The target is a nuclear transport factor 2 family protein from Halomonas.

Target sequence: MVRDQRALIDQYVNAYNAFDIEGMLAPLHDDVEFSSVRRGERNAHVRGQTQFRHLAEHAKRLFSSRQLRVLRYDLDQTPASVDVRFCGVLEFDMPDGPRQGETVEFEGRSEFTFQEGLIRRIIDIS

Starting nanobody, numbered sequentially like the target: QVQLVESGGGLVQPGGRLRLSCAASGFNTIDAIEQWYRQSPGTERELVAAIWGEGNLTDYGDSVKGRFTISRDNAKTTVYLEMNSLKPEDTATYYCSAYWFFIFYWGRGTQVTVSS

Folding the sequences together gives this model.
């Protein structure tokens, strides 16, 4: 079954914003890969739904509210990508960083690769 | 402010065991994902094990699953890696790390050498 790439990305982003872990996992391939790259360095790498779930549950606990907003879709290329703005209110103090109740805001880019009509790889670049 | 200090590395024979410790300070361990990575010369760092939550959520790299166990003593703010059935290919510098959303914190590393 082939799914629209935009629909899969939107499903993932909408679930993220709803704090819906199962909704985030639904558009993902069983062998999904996730990487986070910051300033050119890979800071996190997980493989498979089990590791992804654990990372997503961790990230969910850090914020009392969060919103990932898609600013632009670039779906005519490989990998597909979206430009995003993140805004979240911290549930806990960050070590050597913002404190509980403060807002974290940044812009970034997420790259998506697809296989078998599902999201196979996500690379968050910031 | 954040500090991670590894200990317990050393020279061990194949089939042997070691216990690595990571003393963590400067953050609440329940709020972070704490991990063990390893690196041999000429290779990229490889995830060995991860622990988070109140210590009831764990994961392992494929090459160590079933042989290594990660655990945490929150009262002492220490993370452990129990390494059993050690093989020469487990030889590496082992690093303790902590992950907070988009920031990694690293220890200095401790050497494990598996050789007869």
């Amino acid at each position: 079954m082939v799914r629209d790439q935009r629909a899969l990305i939107d499903q993932y982003v909408n679930a993220y914003n709803a704090f819906d872990i199962e909704g985030m996992l639904a558009p993902l391939h069983d062998d999904v890969e996730f990487s986070s790259v910051r300033r050119g360095e890979r800071n996190a790498h997980v493989r498979g739904q089990t590791q992804f779930r654990h990372l997503a549950e961790h990230a969910k606990r850090l914020f009392s509210s969060r919103q990932l907003r898609v600013l632009r879709y670039d779906l005519d290329q490989t990998p597909a990508s979206v430009d995003v703005r993140f805004c979240g209110v911290l549930e806990f103090d960050m070590p050597d960083g913002p404190r509980q109740g403060e807002t974290v805001e940044f812009e970034g880019r997420s790259e998506f690769t697809f296989q078998e009509g599902l999201i196979r790889r996500i690379i968050d670049i910031s | 402010q954040v500090q991670l200090v590894e200990s317990g590395g050393g020279l061990v024979q194949p089939g042997g065991r070691l216990r690595l410790s990571c003393a963590a300070s400067g953050f609440n361990t329940i709020d972070a994902i704490e991990q063990w990575y390893r690196q041999s010369p000429g290779t990229e760092r490889e995830l060995v094990a991860a622990i988070w939550g109140e210590g009831n959520l764990t994961d392992y790299g494929d090459s160590v699953k079933g042989r290594f166990t990660i655990s945490r003593d929150n009262a002492k703010t220490t993370v452990y890696l129990e390494m059993n059935s050690l093989k020469p290919e487990d030889t590496a510098t082992y690093y303790c790390s902590a992950y907070w959303f988009f920031i990694f914190y690293w220890g200095r590393g401790t050497q494990v050498t598996v050789s007869s």

All structures and binding effects described here, however plausible, come from computation and have not been measured.

The first variant changes the nanobody's Phe27 to Asp and Phe101 to Met, a combination predicted to be damaging. In the parent sequence, Phe27 in CDR1 rests against target Pro95, while Phe101 in CDR3 sits among target Leu62, Phe63, Phe86 and Phe106. The variant cannot be placed reliably, and losing either ring could be responsible.

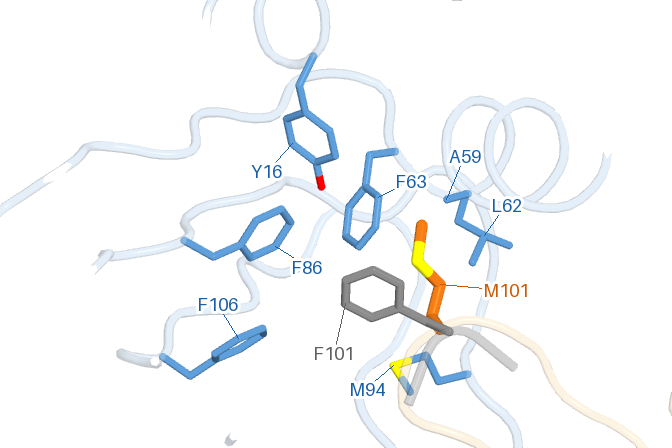
Phe101 to Met, laid onto the earlier pose near target Leu62, Phe63, Phe86 and Phe106, with the old side chain gray, the new one orange and the target blue. Only one of the repeated predictions is pictured each time, with dashes for its possible hydrogen bonds; the discussion ignores those that don't recur across predictions.

Mutating Tyr99 to Phe and Tyr105 to Val, both in CDR3, is also predicted to be damaging. Tyr99 lies against target Ala44, Leu55 and His58, and Tyr105 both touches target Pro95 and hydrogen-bonds to its backbone. No dependable binding mode emerges, perhaps because both hydroxyls and one ring are gone.

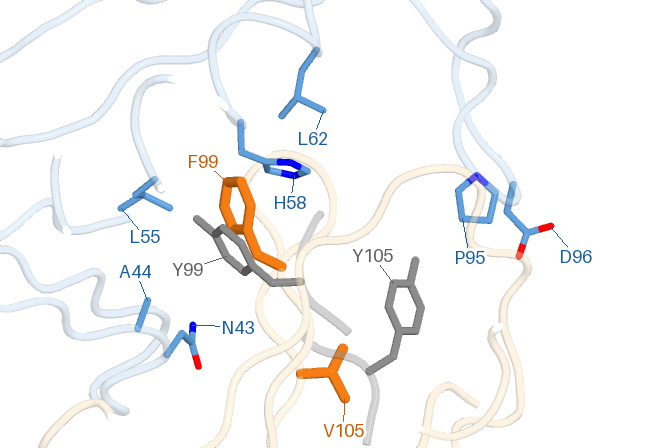
Tyr99 to Phe and Tyr105 to Val, with target Ala44, Leu55, His58 and Pro95.

Asp31 to Gly in CDR1, with Phe104 to Gly in CDR3, is predicted to be advantageous. Asp31 touches target Phe92, whereas Gly31 makes a backbone hydrogen bond to target His58. Phe104 covers target Asn43 and Ala44, but Gly104 only grazes Asn43, which the nanobody's Tyr99 now reaches. Shedding side chains may let the loops settle differently, though the two effects cannot be separated. This variant becomes the parent sequence.

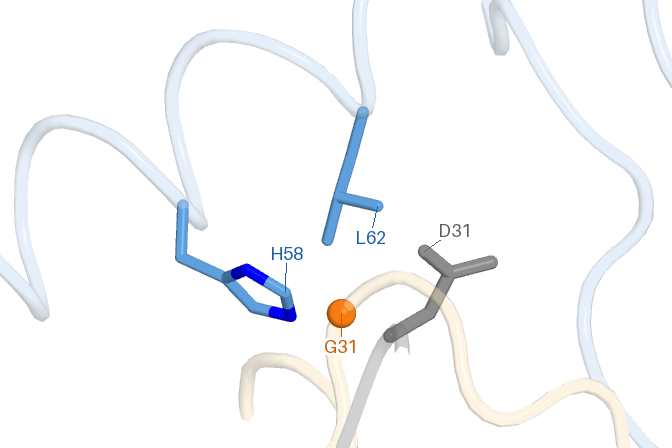
Asp31 to Gly, with the old binder laid onto the new pose beside target His58 and Leu62.

The CDR3 pair Trp100 to Thr and Phe101 to Leu is predicted to be severely damaging. Trp100 spans target Leu62, Leu90, Asp93, Met94 and Pro95, while Phe101 meets target Phe63, Phe86 and Phe106. The smaller replacements probably cannot fill this largely hydrophobic region, and the variant's position on the target is uncertain.

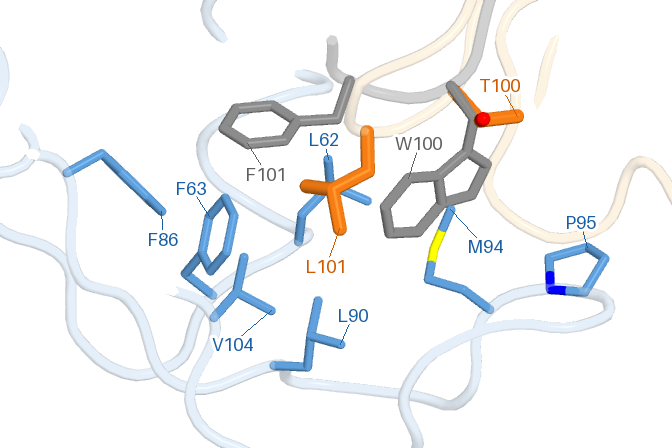
Trp100 to Thr and Phe101 to Leu, among target Leu62, Phe63, Phe86, Leu90, Met94 and Pro95.

On its own, Trp52 to Tyr in CDR2 is predicted to be highly advantageous. Trp52 contacts only His54 of a target helix, while Tyr52 also reaches His58. The nanobody's framework gains too: Tyr37 hydrogen-bonds to the backbone of target His45, Glu44 forms a salt bridge with target Arg42, and the Arg45 backbone bonds to that same arginine. The smaller ring may allow a closer overall fit. Tyr52 joins the parent sequence.

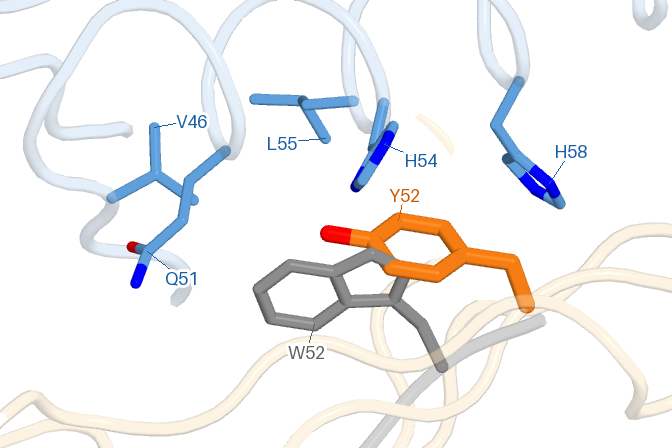
Trp52 to Tyr, beside target His54, Leu55 and His58.

Two further CDR2 mutations, Leu57 to Gly and Asp59 to Met, are together predicted to be very damaging. Gly57 loses the leucine's contact with target His54. Met59 keeps the aspartate's contacts with target Gln51 and His54 and adds Val46, but lacks its hydrogen bond to His54. The nanobody's Tyr99 also leaves target Leu55. New hydrogen bonds from Tyr52 to target His54 and from the Phe102 backbone to target Arg38 apparently do not compensate.

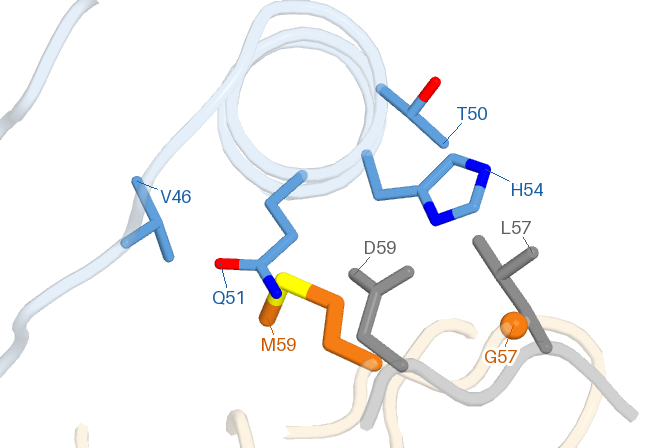
Leu57 to Gly and Asp59 to Met, near target Val46, Gln51 and His54.

Changing only Phe27 to Arg is predicted to be damaging. The arginine still touches target Pro95 and adds hydrogen bonds to the backbone of target Met94 and Pro95, while the nanobody's Tyr105 gains one to target Asp96. However, the new positive charge lies near target Arg99. Repulsion, along with the lost ring, may outweigh the extra bonds.

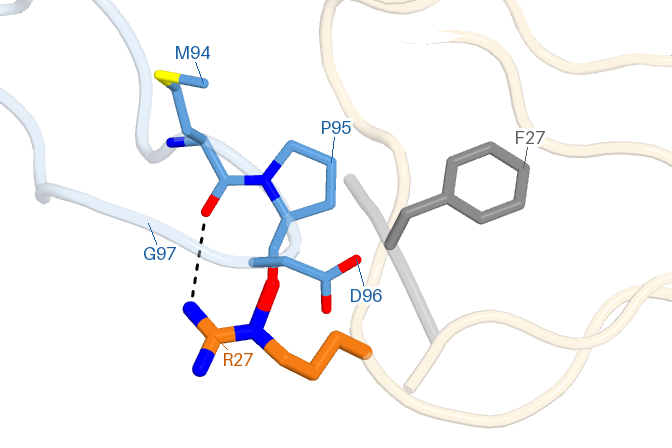
Phe27 to Arg, next to target Met94, Pro95 and Asp96.

Gly31 to Arg is predicted to be tolerated, with essentially no change. The backbone hydrogen bond to target His58 gives way to contact with target Phe92, from which the nanobody's Ile30 and Trp100 withdraw. The exchange seems roughly even, and the parent sequence keeps Gly31.

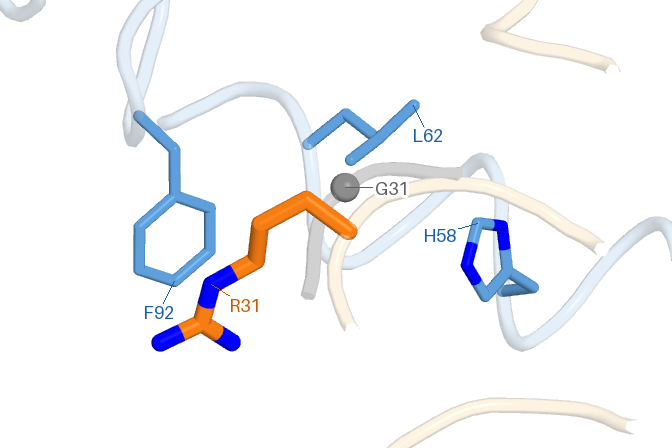
Gly31 to Arg, with target His58, Leu62 and Phe92.

Removing a single hydroxyl, through Tyr52 to Phe, is predicted to be damaging. The ring keeps target His54 but trades His58 for Val46 and Gln51. The nanobody's Ile33 also loses target His58, and Tyr37 loses its bond to target His45, although Val2 and Ile30 make new backbone hydrogen bonds. The hydroxyl may help position the ring, though it has no identified bonding partner on the target in the parent sequence.

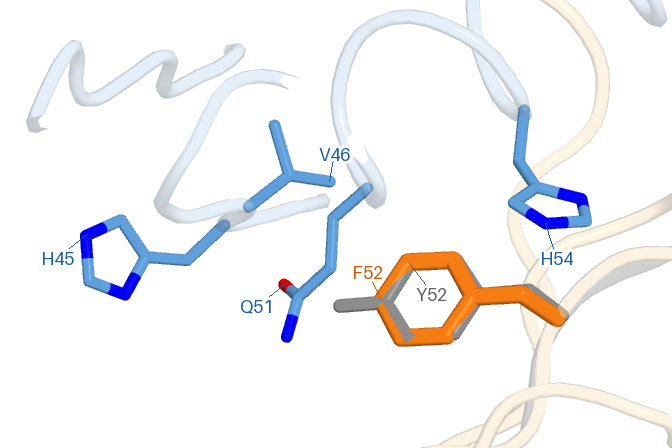
Tyr52 to Phe, with the old binder laid onto the new pose near target Val46, Gln51 and His54.

A variant carrying Tyr52 to Asp and Tyr99 to His is predicted to be severely damaging. In the parent sequence, Tyr99 now hydrogen-bonds to target Ser36 and nestles against Asn43, Ala44 and Leu55. Histidine may be too short for this role, and aspartate offers no ring to target His54 and His58. These explanations are tentative, since no trustworthy complex is obtained.

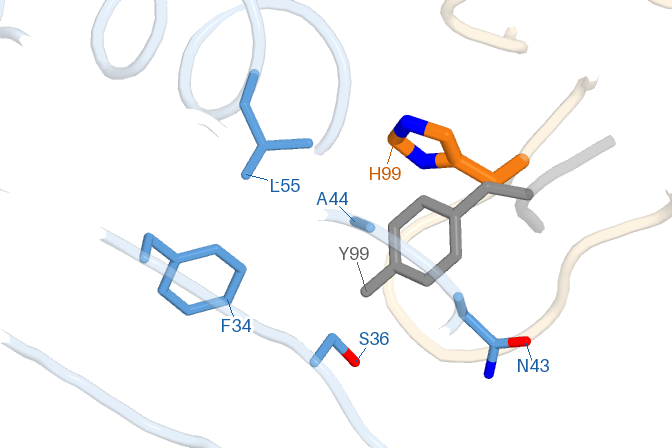
Tyr99 to His, near target Ser36, Asn43, Ala44 and Leu55.

At the base of CDR3, Ser97 to Tyr is predicted to be very damaging. Serine just brushes target Asn43, whereas tyrosine presses against it and hydrogen-bonds to both its side chain and its backbone. Yet the nanobody's Tyr52 loses target His58, Tyr105 loses target Pro95, and Arg45 loses its bond to target Arg42. The added bulk probably shifts the wider interface.

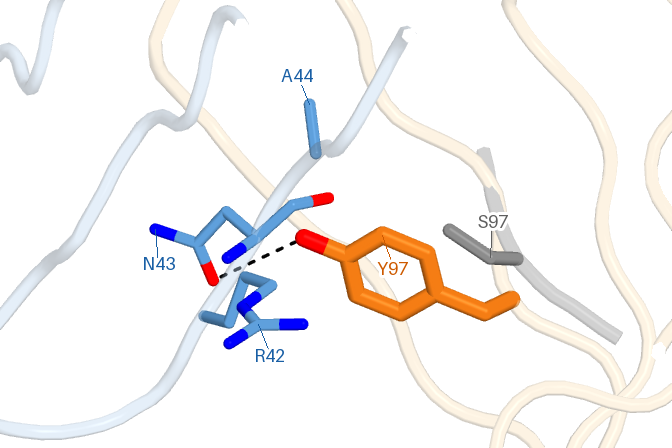
Ser97 to Tyr, beside target Arg42, Asn43 and Ala44.

Ile33 to Val in CDR1, combined with Leu57 to Ala in CDR2, is predicted to be advantageous. Both shorter side chains keep their partners, target His58 and His54 respectively. The nanobody's Tyr52 adds target Leu55 and the Gly53 backbone bonds to target His58, although Arg45 gives up its bond to target Arg42. Trimming may let the target helix nest more closely. Both mutations enter the parent sequence.

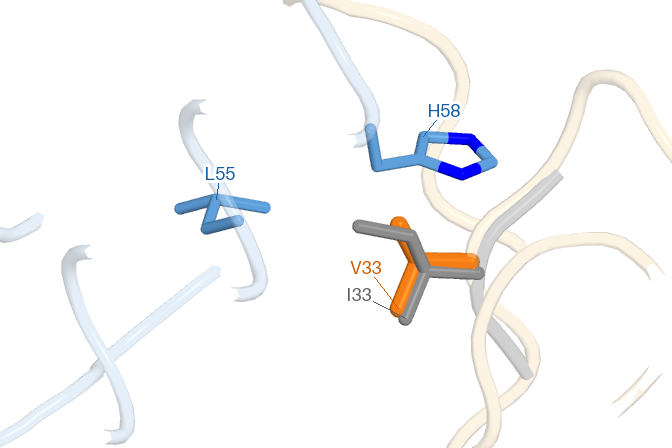
Ile33 to Val, with target Leu55 and His58.

Pairing Phe27 to Ser with Tyr52 to Arg is predicted to be highly damaging. This removes one ring from target Pro95 and another from target His54, Leu55 and His58, where a flexible, charged arginine may fit poorly. The variant's binding mode is unresolved, and neither mutation can be singled out.

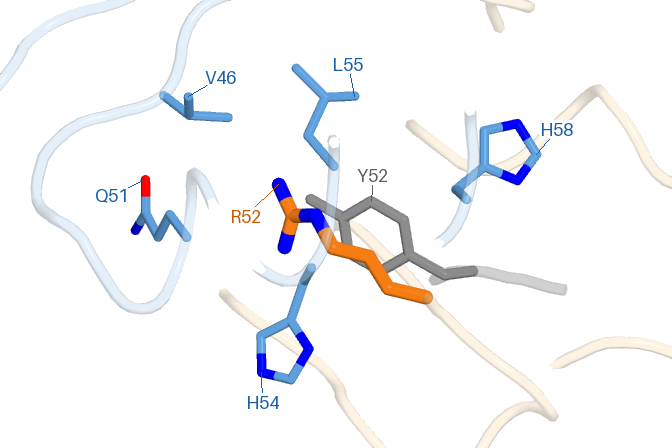
Tyr52 to Arg, near target His54, Leu55 and His58.

Phe101 to Leu together with Gly104 to Asp is predicted to be severely damaging. Leu101 keeps target Phe63 but misses Phe86 and Phe106, suggesting an underfilled pocket. Asp104 gains a hydrogen bond to target Asn43, while the nanobody's Gln35 loses its bond to that residue's backbone and Tyr99 loses its bond to target Ser36. Either mutation could contribute.

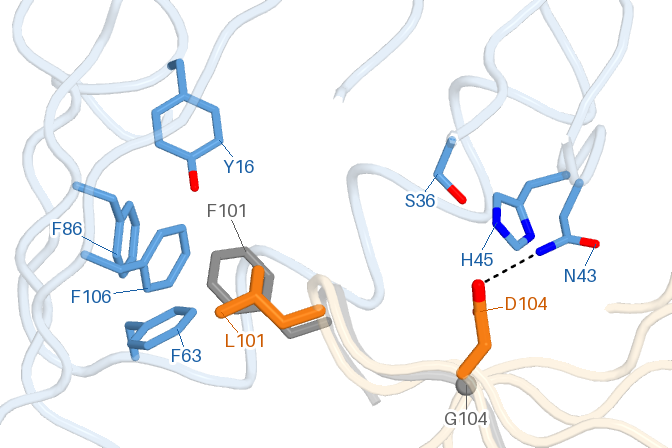
Phe101 to Leu and Gly104 to Asp, with target Ser36, Asn43, Phe63, Phe86 and Phe106.

Mutating Gly53 to Asp in CDR2 and Ser97 to Ala in CDR3 is predicted to be damaging. Like the glycine backbone, Asp53 hydrogen-bonds to target His58, and it adds a salt bridge with target Arg61. Ala97 loses serine's faint contact with target Asn43, the nanobody's Gln35 loses its bond there, and Trp100 leaves target Phe92. These losses may outweigh the salt bridge.

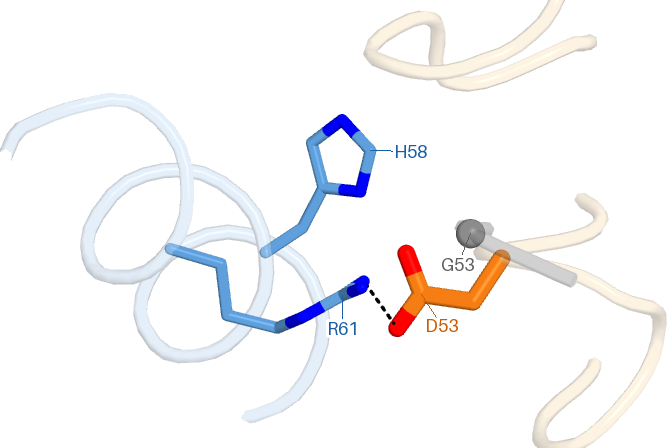
Gly53 to Asp, beside target His58 and Arg61.

The best design therefore carries Asp31 to Gly, Ile33 to Val, Trp52 to Tyr, Leu57 to Ala and Phe104 to Gly. It has a confidently modelled interface and is predicted to bind far better than the starting nanobody.

Final sequence: QVQLVESGGGLVQPGGRLRLSCAASGFNTIGAVEQWYRQSPGTERELVAAIYGEGNATDYGDSVKGRFTISRDNAKTTVYLEMNSLKPEDTATYYCSAYWFFIGYWGRGTQVTVSS

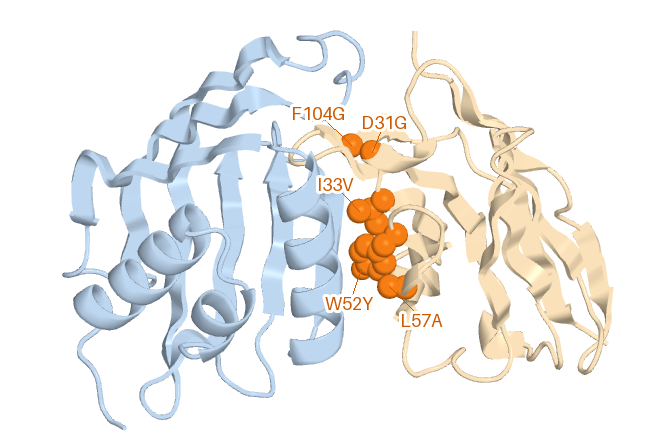
The whole final complex, with the target pale blue, the nanobody pale orange and side chains that differ from the start as orange spheres.

For this target, the predictions favor an aromatic CDR3: Trp100 across target Leu62, Leu90, Phe92, Met94 and Pro95, Phe101 among target Phe63, Phe86 and Phe106, and Tyr99 bonded to target Ser36. The nanobody's Phe27 and Tyr105 both cover target Pro95. Of these five, only Phe27 is tested alone.

Along the target helix bearing His54 and His58, the predictions prefer tyrosine at nanobody position 52 over tryptophan or phenylalanine, accompanied by small residues at 33, 53 and 57 and a hydrogen-bonding Asp59. Position 31 accepts glycine or arginine. Near target Asn43, they favor small side chains at nanobody positions 97 and 104, with polar bonds from Gln35, Tyr37 and Glu44 to the same target strand. The changes to avoid are shrinking the rings at 99 to 101, adding bulk at 97, placing positive charge at 27, and gaining a local polar bond at the expense of the surrounding fit.